# Antibody Variants at the Surface of a *Pediococcus* Bacteriocin Immunity Protein

The target is the bacteriocin immunity protein from *Pediococcus*, and the binder is an antibody Fv with one heavy and one light chain.

Target sequence: MGEFTMNEKYQQLSELIGKAFFEPEFKSDPKIQNTITTAATQLHNHEDYTKIAVELSLGITNLYLTQHKVATILKTIYDFVADDADATKLDLQTRRNLGILSGYVRSPLNSDKIW

Starting binder, heavy and light chains: VH: EVQLVQSGAEVKKPGASVKVSCKASGYNVINSIMYWVRQAPGQGLEWIGEILFANGKTNFNEKFKSRATLTVDTSTSTAYLELSSLRSEDTAVYYCARNLSLAYWGQGTLVTVSS VL: DIQMTQSPSSLSASVGDRVTITCKASQNIDEGVAWFQQKPGKAPKGLIRSASSLQSGVPSRFSGSGSGTDFTLTISSLQPEDFATYYCQQNYESPWTFGQGTKVEIK

Every verdict on binding below comes from a computer's prediction about the interface, and the structures are computed too; nothing was measured. Residues are numbered sequentially along each chain.

## Light-Chain CDR3 and the Heavy-Chain CDR1 and CDR2 Loops

The first step took the light chain from S to I at position 94, in CDR3. S94 touched target H68 and hydrogen-bonded to it through both backbone and side chain. Put simply, the mutation was predicted to make this binder stick to the target about as tightly as before, so the starting design stayed the current lead. I94 kept the backbone bond and the contact with H68 but lost the side-chain bond. The polar group therefore seems to have added little here.

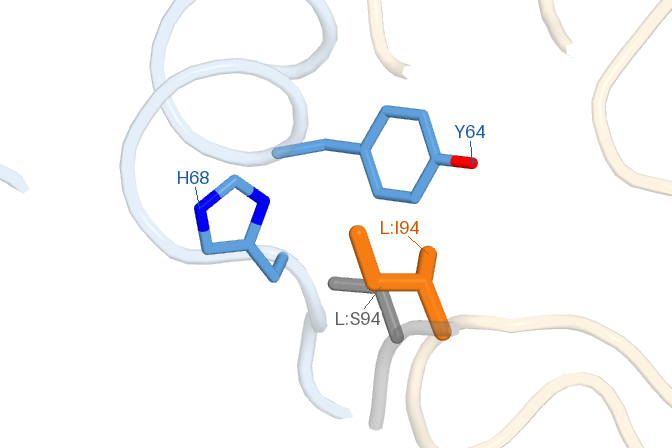
Light-chain S to I at position 94, with the old side chain in gray, the new one in orange and target residues Y64 and H68 in blue. Dashes in these pictures mark polar contacts in a single prediction; a bond that most other predictions lack is treated as absent in the text.

The next step changed heavy-chain T to A at position 58, in CDR2, where T58 rested against target S107. Predicted binding affinity following this mutation turned out higher, and the variant became the current lead. The smaller A58 only grazed S107 and L109. Nearby, the side chain of heavy-chain N59 gained a hydrogen bond to the backbone of target L65, which may explain the gain better than anything A58 did itself.

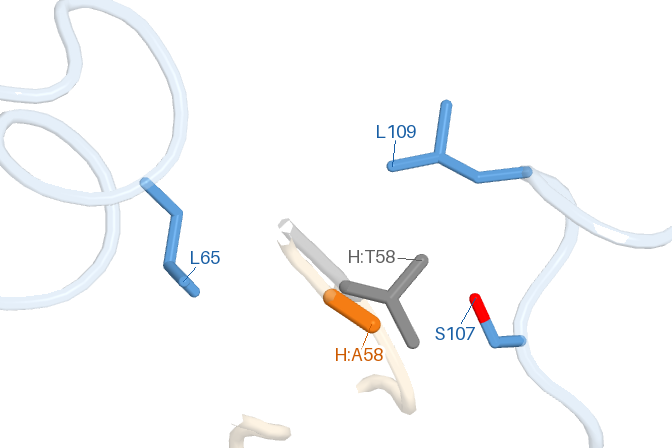
Heavy-chain T to A at position 58, near target residues L65, S107 and L109.

Three mutations then came together: heavy-chain N to F at position 31 (CDR1), heavy-chain A to Y at position 54 (CDR2) and light-chain S to N at position 94. N31 hydrogen-bonded to target S57, lay against S57 and L58, and made a backbone hydrogen bond to Y78. A54 paired backbone to backbone with L101, and S94 did the same with H68. For binding to the target, the combination was predicted to be strongly detrimental, and the current lead stayed. The model could not place the altered residues with any certainty, so there are no new contacts to interpret. Two bulky aromatic rings arrived at once, and crowding is a possible cause, but the mutations cannot be separated.

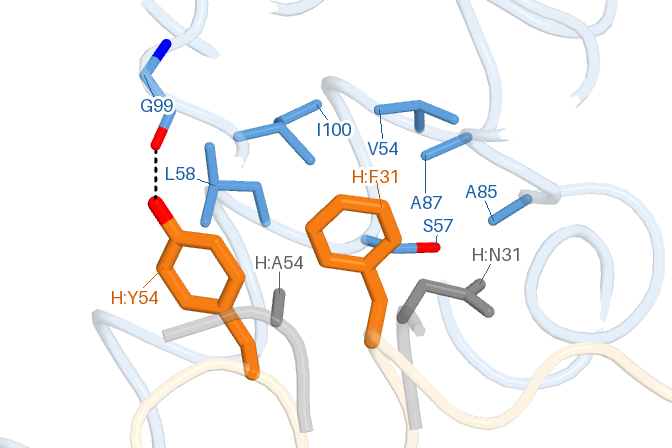
Heavy-chain N to F at position 31 and A to Y at position 54, near target residues L58, A87 and I100.

## The Tip of Heavy-Chain CDR3 and Its CDR1 Neighbor

Heavy-chain L100, in CDR3, sat against target Y64, K75 and Y78. This step changed L to F there. The mutation left the binder a stronger one by prediction, and it became the current lead. F100 kept all three contacts and added I60 and V70. The likely reason is size: a larger, nonpolar aromatic ring covers more of this mostly nonpolar and aromatic patch.

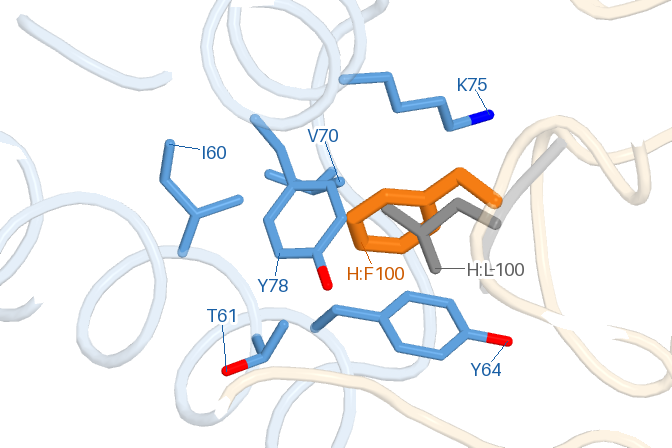
Heavy-chain L to F at position 100, near target residues I60, Y64, V70, K75 and Y78.

The next step combined heavy-chain N to D at position 31, heavy-chain S to T at position 101 and light-chain E to L at position 93. N31 made the contacts already described, S101 had no steady contact, and E93 lay against target K69. Put simply, the trio was expected to make this binder stick to the target less tightly, so it was not carried forward. D31 reproduced every contact of N31, and T101 still touched nothing steadily. L93 moved from K69 to H68. Losing a negative charge beside a positive lysine may have cost something, though no single mutation can be blamed.

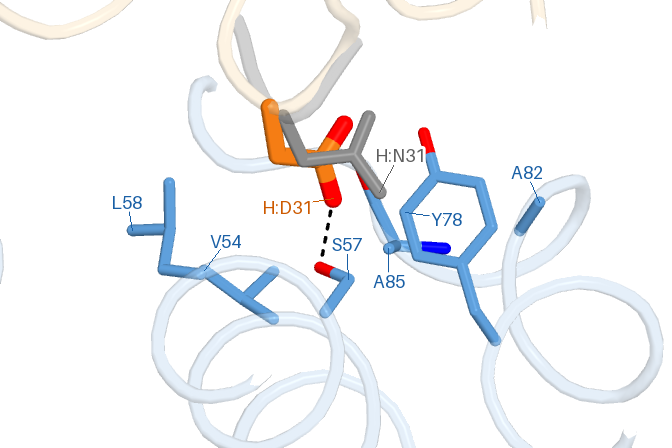
Heavy-chain N to D at position 31, near target residues S57, L58 and Y78.

Position 31 was then tested alone, from N to L, starting again from N31's bonds to S57 and Y78. Computed binding affinity following this mutation turned out essentially unchanged, and the current lead stayed. L31 lost the side-chain bond to S57, kept the backbone bond to Y78, and touched V54, S57, L58 and A85. Nonpolar contact probably made up for the lost polar one.

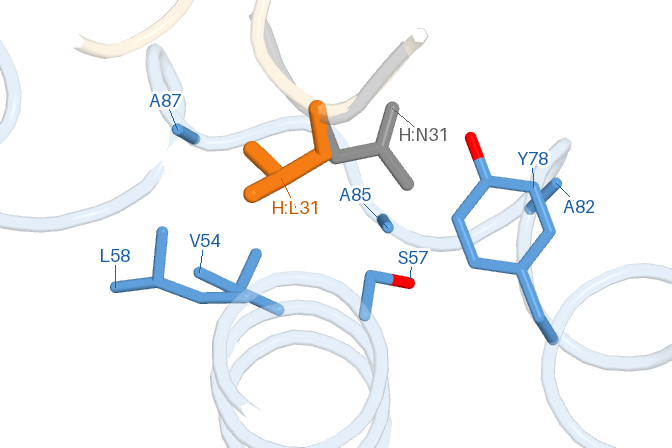
Heavy-chain N to L at position 31, near target residues V54, S57, L58 and A85.

Another trio followed in the heavy chain: G to L at position 56, N to T at position 99 and F to G at position 100. G56 only skimmed V105 through P108, N99 hydrogen-bonded to Y78 and lay against it, and F100 covered its five-residue patch. For binding to the target, this set was modelled as strongly detrimental, and the current lead stayed. None of the new residues could be placed reliably. Glycine has no side chain to replace the ring of F100, a plausible contributor that this step cannot isolate.

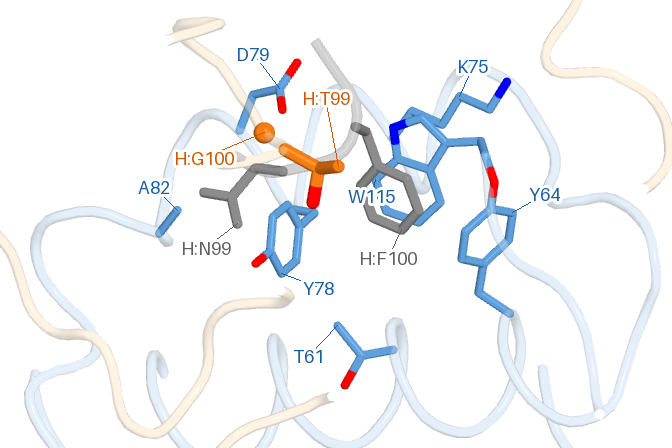
Heavy-chain F to G at position 100 and N to T at position 99, near target residues Y64, K75 and Y78.

## Heavy-Chain CDR2 and the Target Loop at I100

Heavy-chain A54, paired through its backbone with target L101, was changed to L. The mutation was predicted to leave the binder an equally good one, and the current lead stayed. L54 touched I100 but lost the backbone pairing, and the whole binder shifted slightly. Heavy-chain F100 and S101 gained backbone hydrogen bonds to D79, while I30 lost A87 and I100. Gains and losses appear to have balanced.

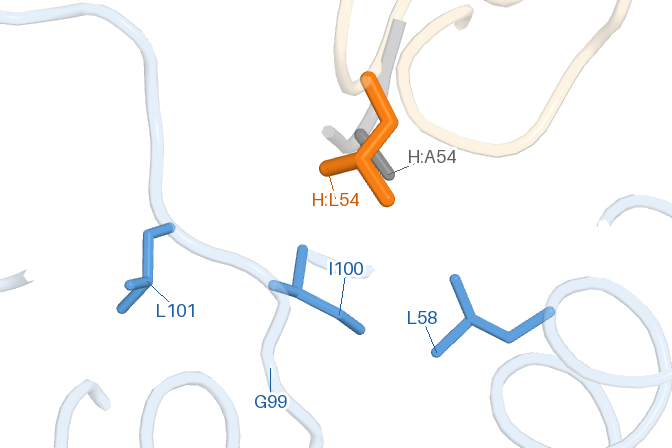
Heavy-chain A to L at position 54, near target residues G99, I100 and L101.

The next step joined heavy-chain I to T at position 30, heavy-chain N to S at position 55 and light-chain Y to D at position 92. I30 touched A87 and I100, N55 hydrogen-bonded to N62, and Y92 brushed past H68, K69, V70 and K75. Put simply, these mutations were predicted to make this binder stick to the target much less tightly, and they were set aside. T30 kept only A87, and S55 lost its bond to N62. D92 formed a salt bridge with K69, as opposite charges can, yet that evidently did not offset the rest. The cause remains unassigned.

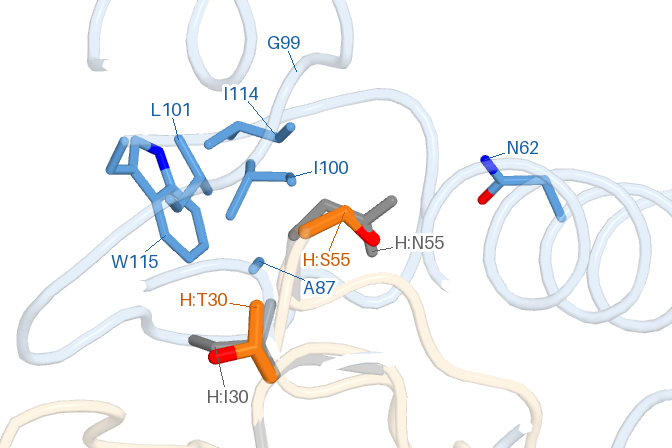
Heavy-chain N to S at position 55 and I to T at position 30, near target residues N62, A87 and I100.

Next came heavy-chain N to G at position 31, heavy-chain G to E at position 56 and light-chain N to T at position 91. N31 and G56 had the contacts given earlier, while N91 bonded to K75 through both backbone and side chain. Predicted binding affinity following the three turned out far lower, and the current lead stayed. G31 and T91 kept only their backbone bonds, E56 found no steady partner, and the binder shifted. Lost side-chain contacts are a reasonable suspect, but the mutations cannot be told apart.

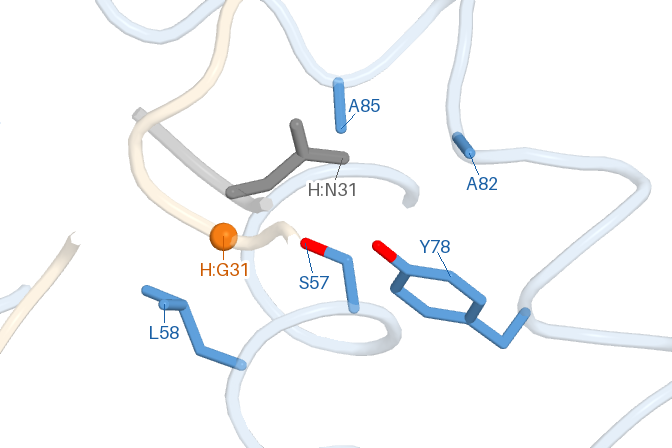
Heavy-chain N to G at position 31, near target residues S57, L58 and Y78.

A single change from N to L at heavy-chain position 55 tested the hydrogen bond to target N62. For binding to the target, the mutation was predicted to be detrimental, so the current lead stayed. L55 touched N62 and G99 but made no hydrogen bond. A nonpolar side chain cannot satisfy a polar partner, which probably accounts for the loss.

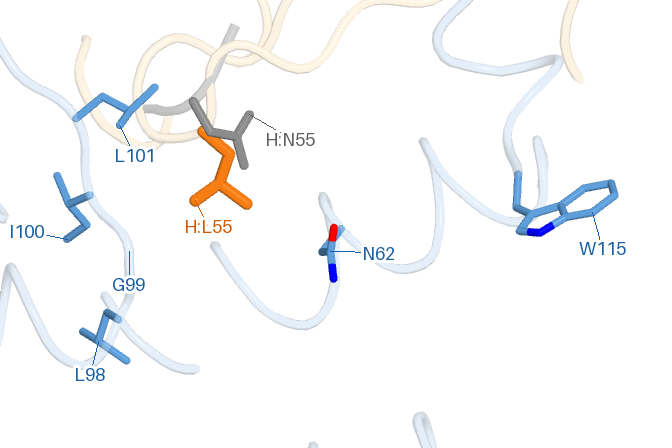
Heavy-chain N to L at position 55, near target residues N62 and G99.

## The Y64, K75 and Y78 Patch and the Edges Around It

Heavy-chain F100, spread over I60, Y64, V70, K75 and Y78, was changed to N on its own. The mutation left the binder a far weaker one by prediction, and the current lead stayed. N100 merely grazed K75. A small polar side chain seems unable to replace the broad nonpolar contact of the ring.

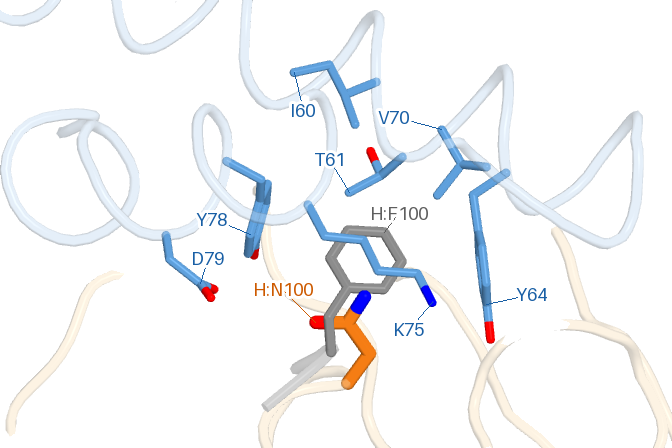
Heavy-chain F to N at position 100, near target residues I60, Y64, V70, K75 and Y78.

Heavy-chain I30, against A87 and I100, was next changed to D. Put simply, the mutation was expected to make this binder stick to the target about as well as before, and the current lead stayed. D30 kept I100 and lost A87. Since even a charged side chain was tolerated, this edge of the interface probably asks little of position 30.

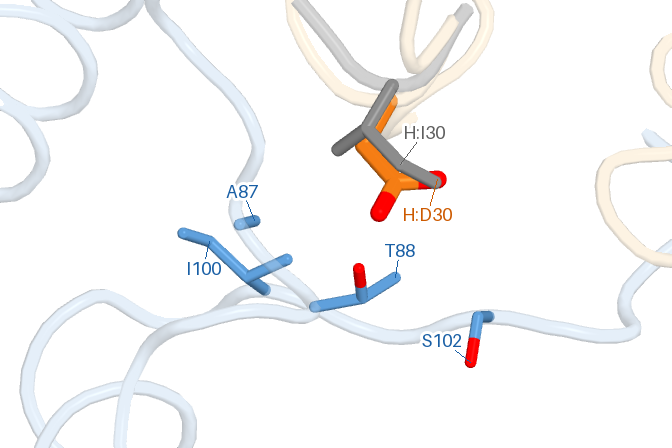
Heavy-chain I to D at position 30, near target residues A87 and I100.

The following step combined heavy-chain R to H at position 98, heavy-chain F to Y at position 100 and light-chain S to G at position 94. R98 formed a salt bridge with target D83, F100 covered its patch, and S94 bonded to H68. Computed binding affinity following these mutations turned out far lower, and the current lead stayed. H98 touched nothing steadily, G94 kept only the backbone pairing, and Y100 lost I60 and V70. The added polar hydroxyl of tyrosine may suit those nonpolar neighbors poorly, but the shares of blame are unknown.

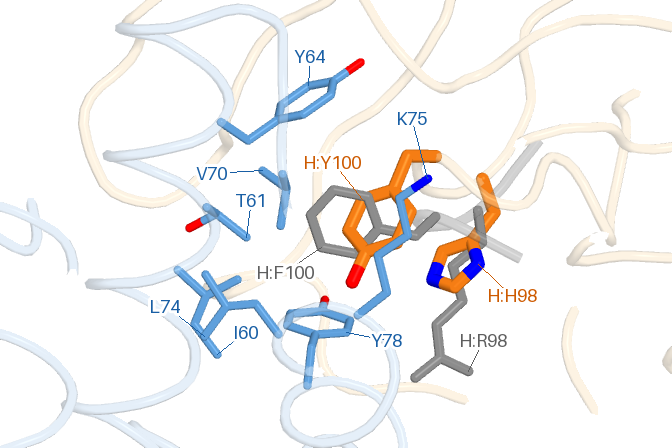
Heavy-chain F to Y at position 100 and R to H at position 98, near target residues I60, Y64, V70, K75 and Y78.

Heavy-chain K57, in CDR2 and resting against target L65, was changed to P. For binding to the target, the mutation was predicted to be detrimental, and the current lead stayed. P57 still touched L65, but neighboring N55 lost its hydrogen bond to N62. That lost polar contact is the likeliest explanation.

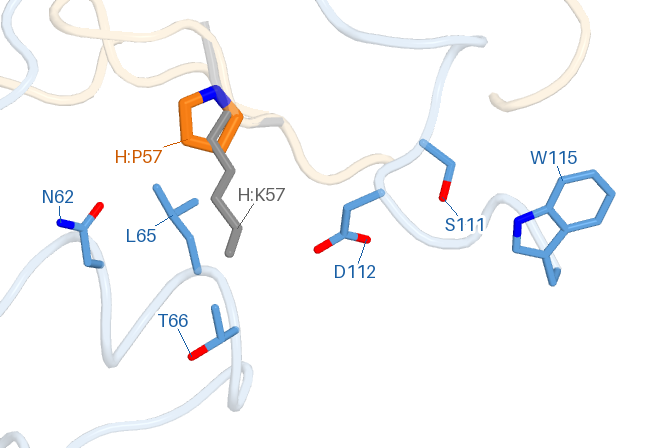
Heavy-chain K to P at position 57, near target residues N62, L65 and T66.

R98 was then changed alone, to N, removing its salt bridge with D83. The mutation was modelled as leaving the binder an equally good one, and the current lead stayed. N98 had no steady contact, while the side chain of heavy-chain N28 picked up hydrogen bonds to the backbone of A82 and D83. These may have compensated for the lost charge pair.

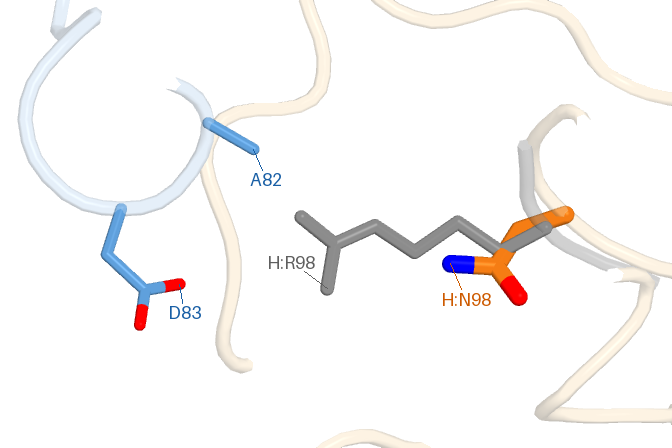
Heavy-chain R to N at position 98, near target residues A82 and D83.

Heavy-chain E50, in CDR2, hydrogen-bonded to target Y64 and touched Y64 and L65. It was changed to D. Put simply, the mutation was predicted to make this binder stick to the target much less tightly, and the current lead stayed. D50 kept Y64 but lost L65, as did heavy-chain I33. The charge was the same, so the shorter side chain is the probable culprit.

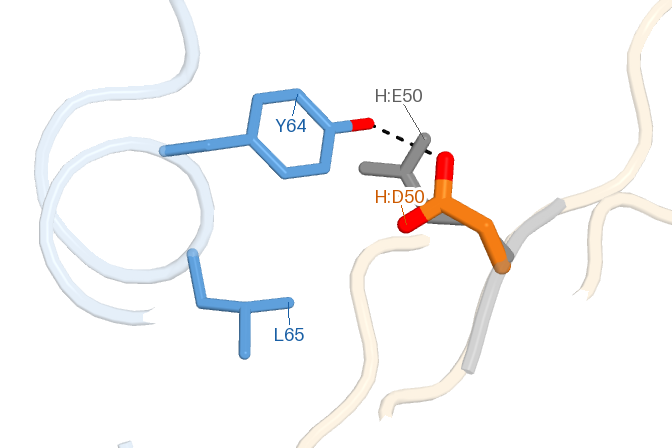
Heavy-chain E to D at position 50, near target residues Y64 and L65.

Three mutations came together next: heavy-chain N to A at position 31, heavy-chain K to Y at position 57 and light-chain S to A at position 50. N31 had its bonds to S57 and Y78, K57 touched L65, and S50 barely met T72. Predicted binding affinity following the trio turned out higher, and it became the current lead. A31 touched only L58, Y57 reached both L65 and T66, and A50 changed nothing visible. The larger aromatic ring at position 57 is a plausible source of the gain, though it was never tested alone.

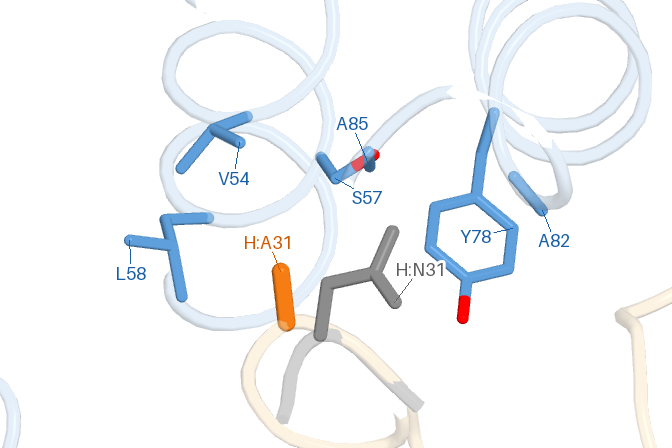
Heavy-chain N to A at position 31, near target residues S57, L58 and Y78.

## The Best Design and What This Target Wants

The last lead is the best design overall, and it is predicted to bind far better than the start. It carries heavy-chain N31A, K57Y, T58A and L100F, and light-chain S50A.

Final binder, heavy and light chains: VH: EVQLVQSGAEVKKPGASVKVSCKASGYNVIASIMYWVRQAPGQGLEWIGEILFANGYANFNEKFKSRATLTVDTSTSTAYLELSSLRSEDTAVYYCARNFSLAYWGQGTLVTVSS VL: DIQMTQSPSSLSASVGDRVTITCKASQNIDEGVAWFQQKPGKAPKGLIRAASSLQSGVPSRFSGSGSGTDFTLTISSLQPEDFATYYCQQNYESPWTFGQGTKVEIK

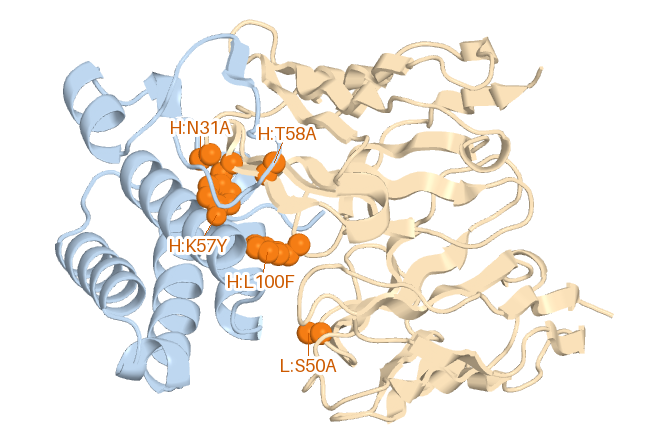
The whole final complex, with the target in pale blue, the binder in pale orange and the side chains that differ from the start as orange spheres.

The predictions favor a large, nonpolar aromatic side chain at heavy-chain position 100, over target I60, Y64, V70, K75 and Y78. Phenylalanine did better than leucine there, and asparagine did far worse; glycine and tyrosine appeared only in failed combinations. They also favor glutamate at heavy-chain position 50, long enough to reach both Y64 and L65, and a side chain at position 55 that can hydrogen-bond to N62.

At position 58, small alanine is preferred to threonine. At position 57, proline is best avoided, while tyrosine looks promising but unproven by itself. Position 31 does not need its polar side chain, since leucine matched asparagine and alanine belonged to an improved set. Positions 30, 54 and 98, and light-chain position 94, each accepted a single substitution without predicted loss, so they are less promising places to seek large gains. Above all, the predictions warn against shrinking the ring at position 100 or shortening the acid at position 50.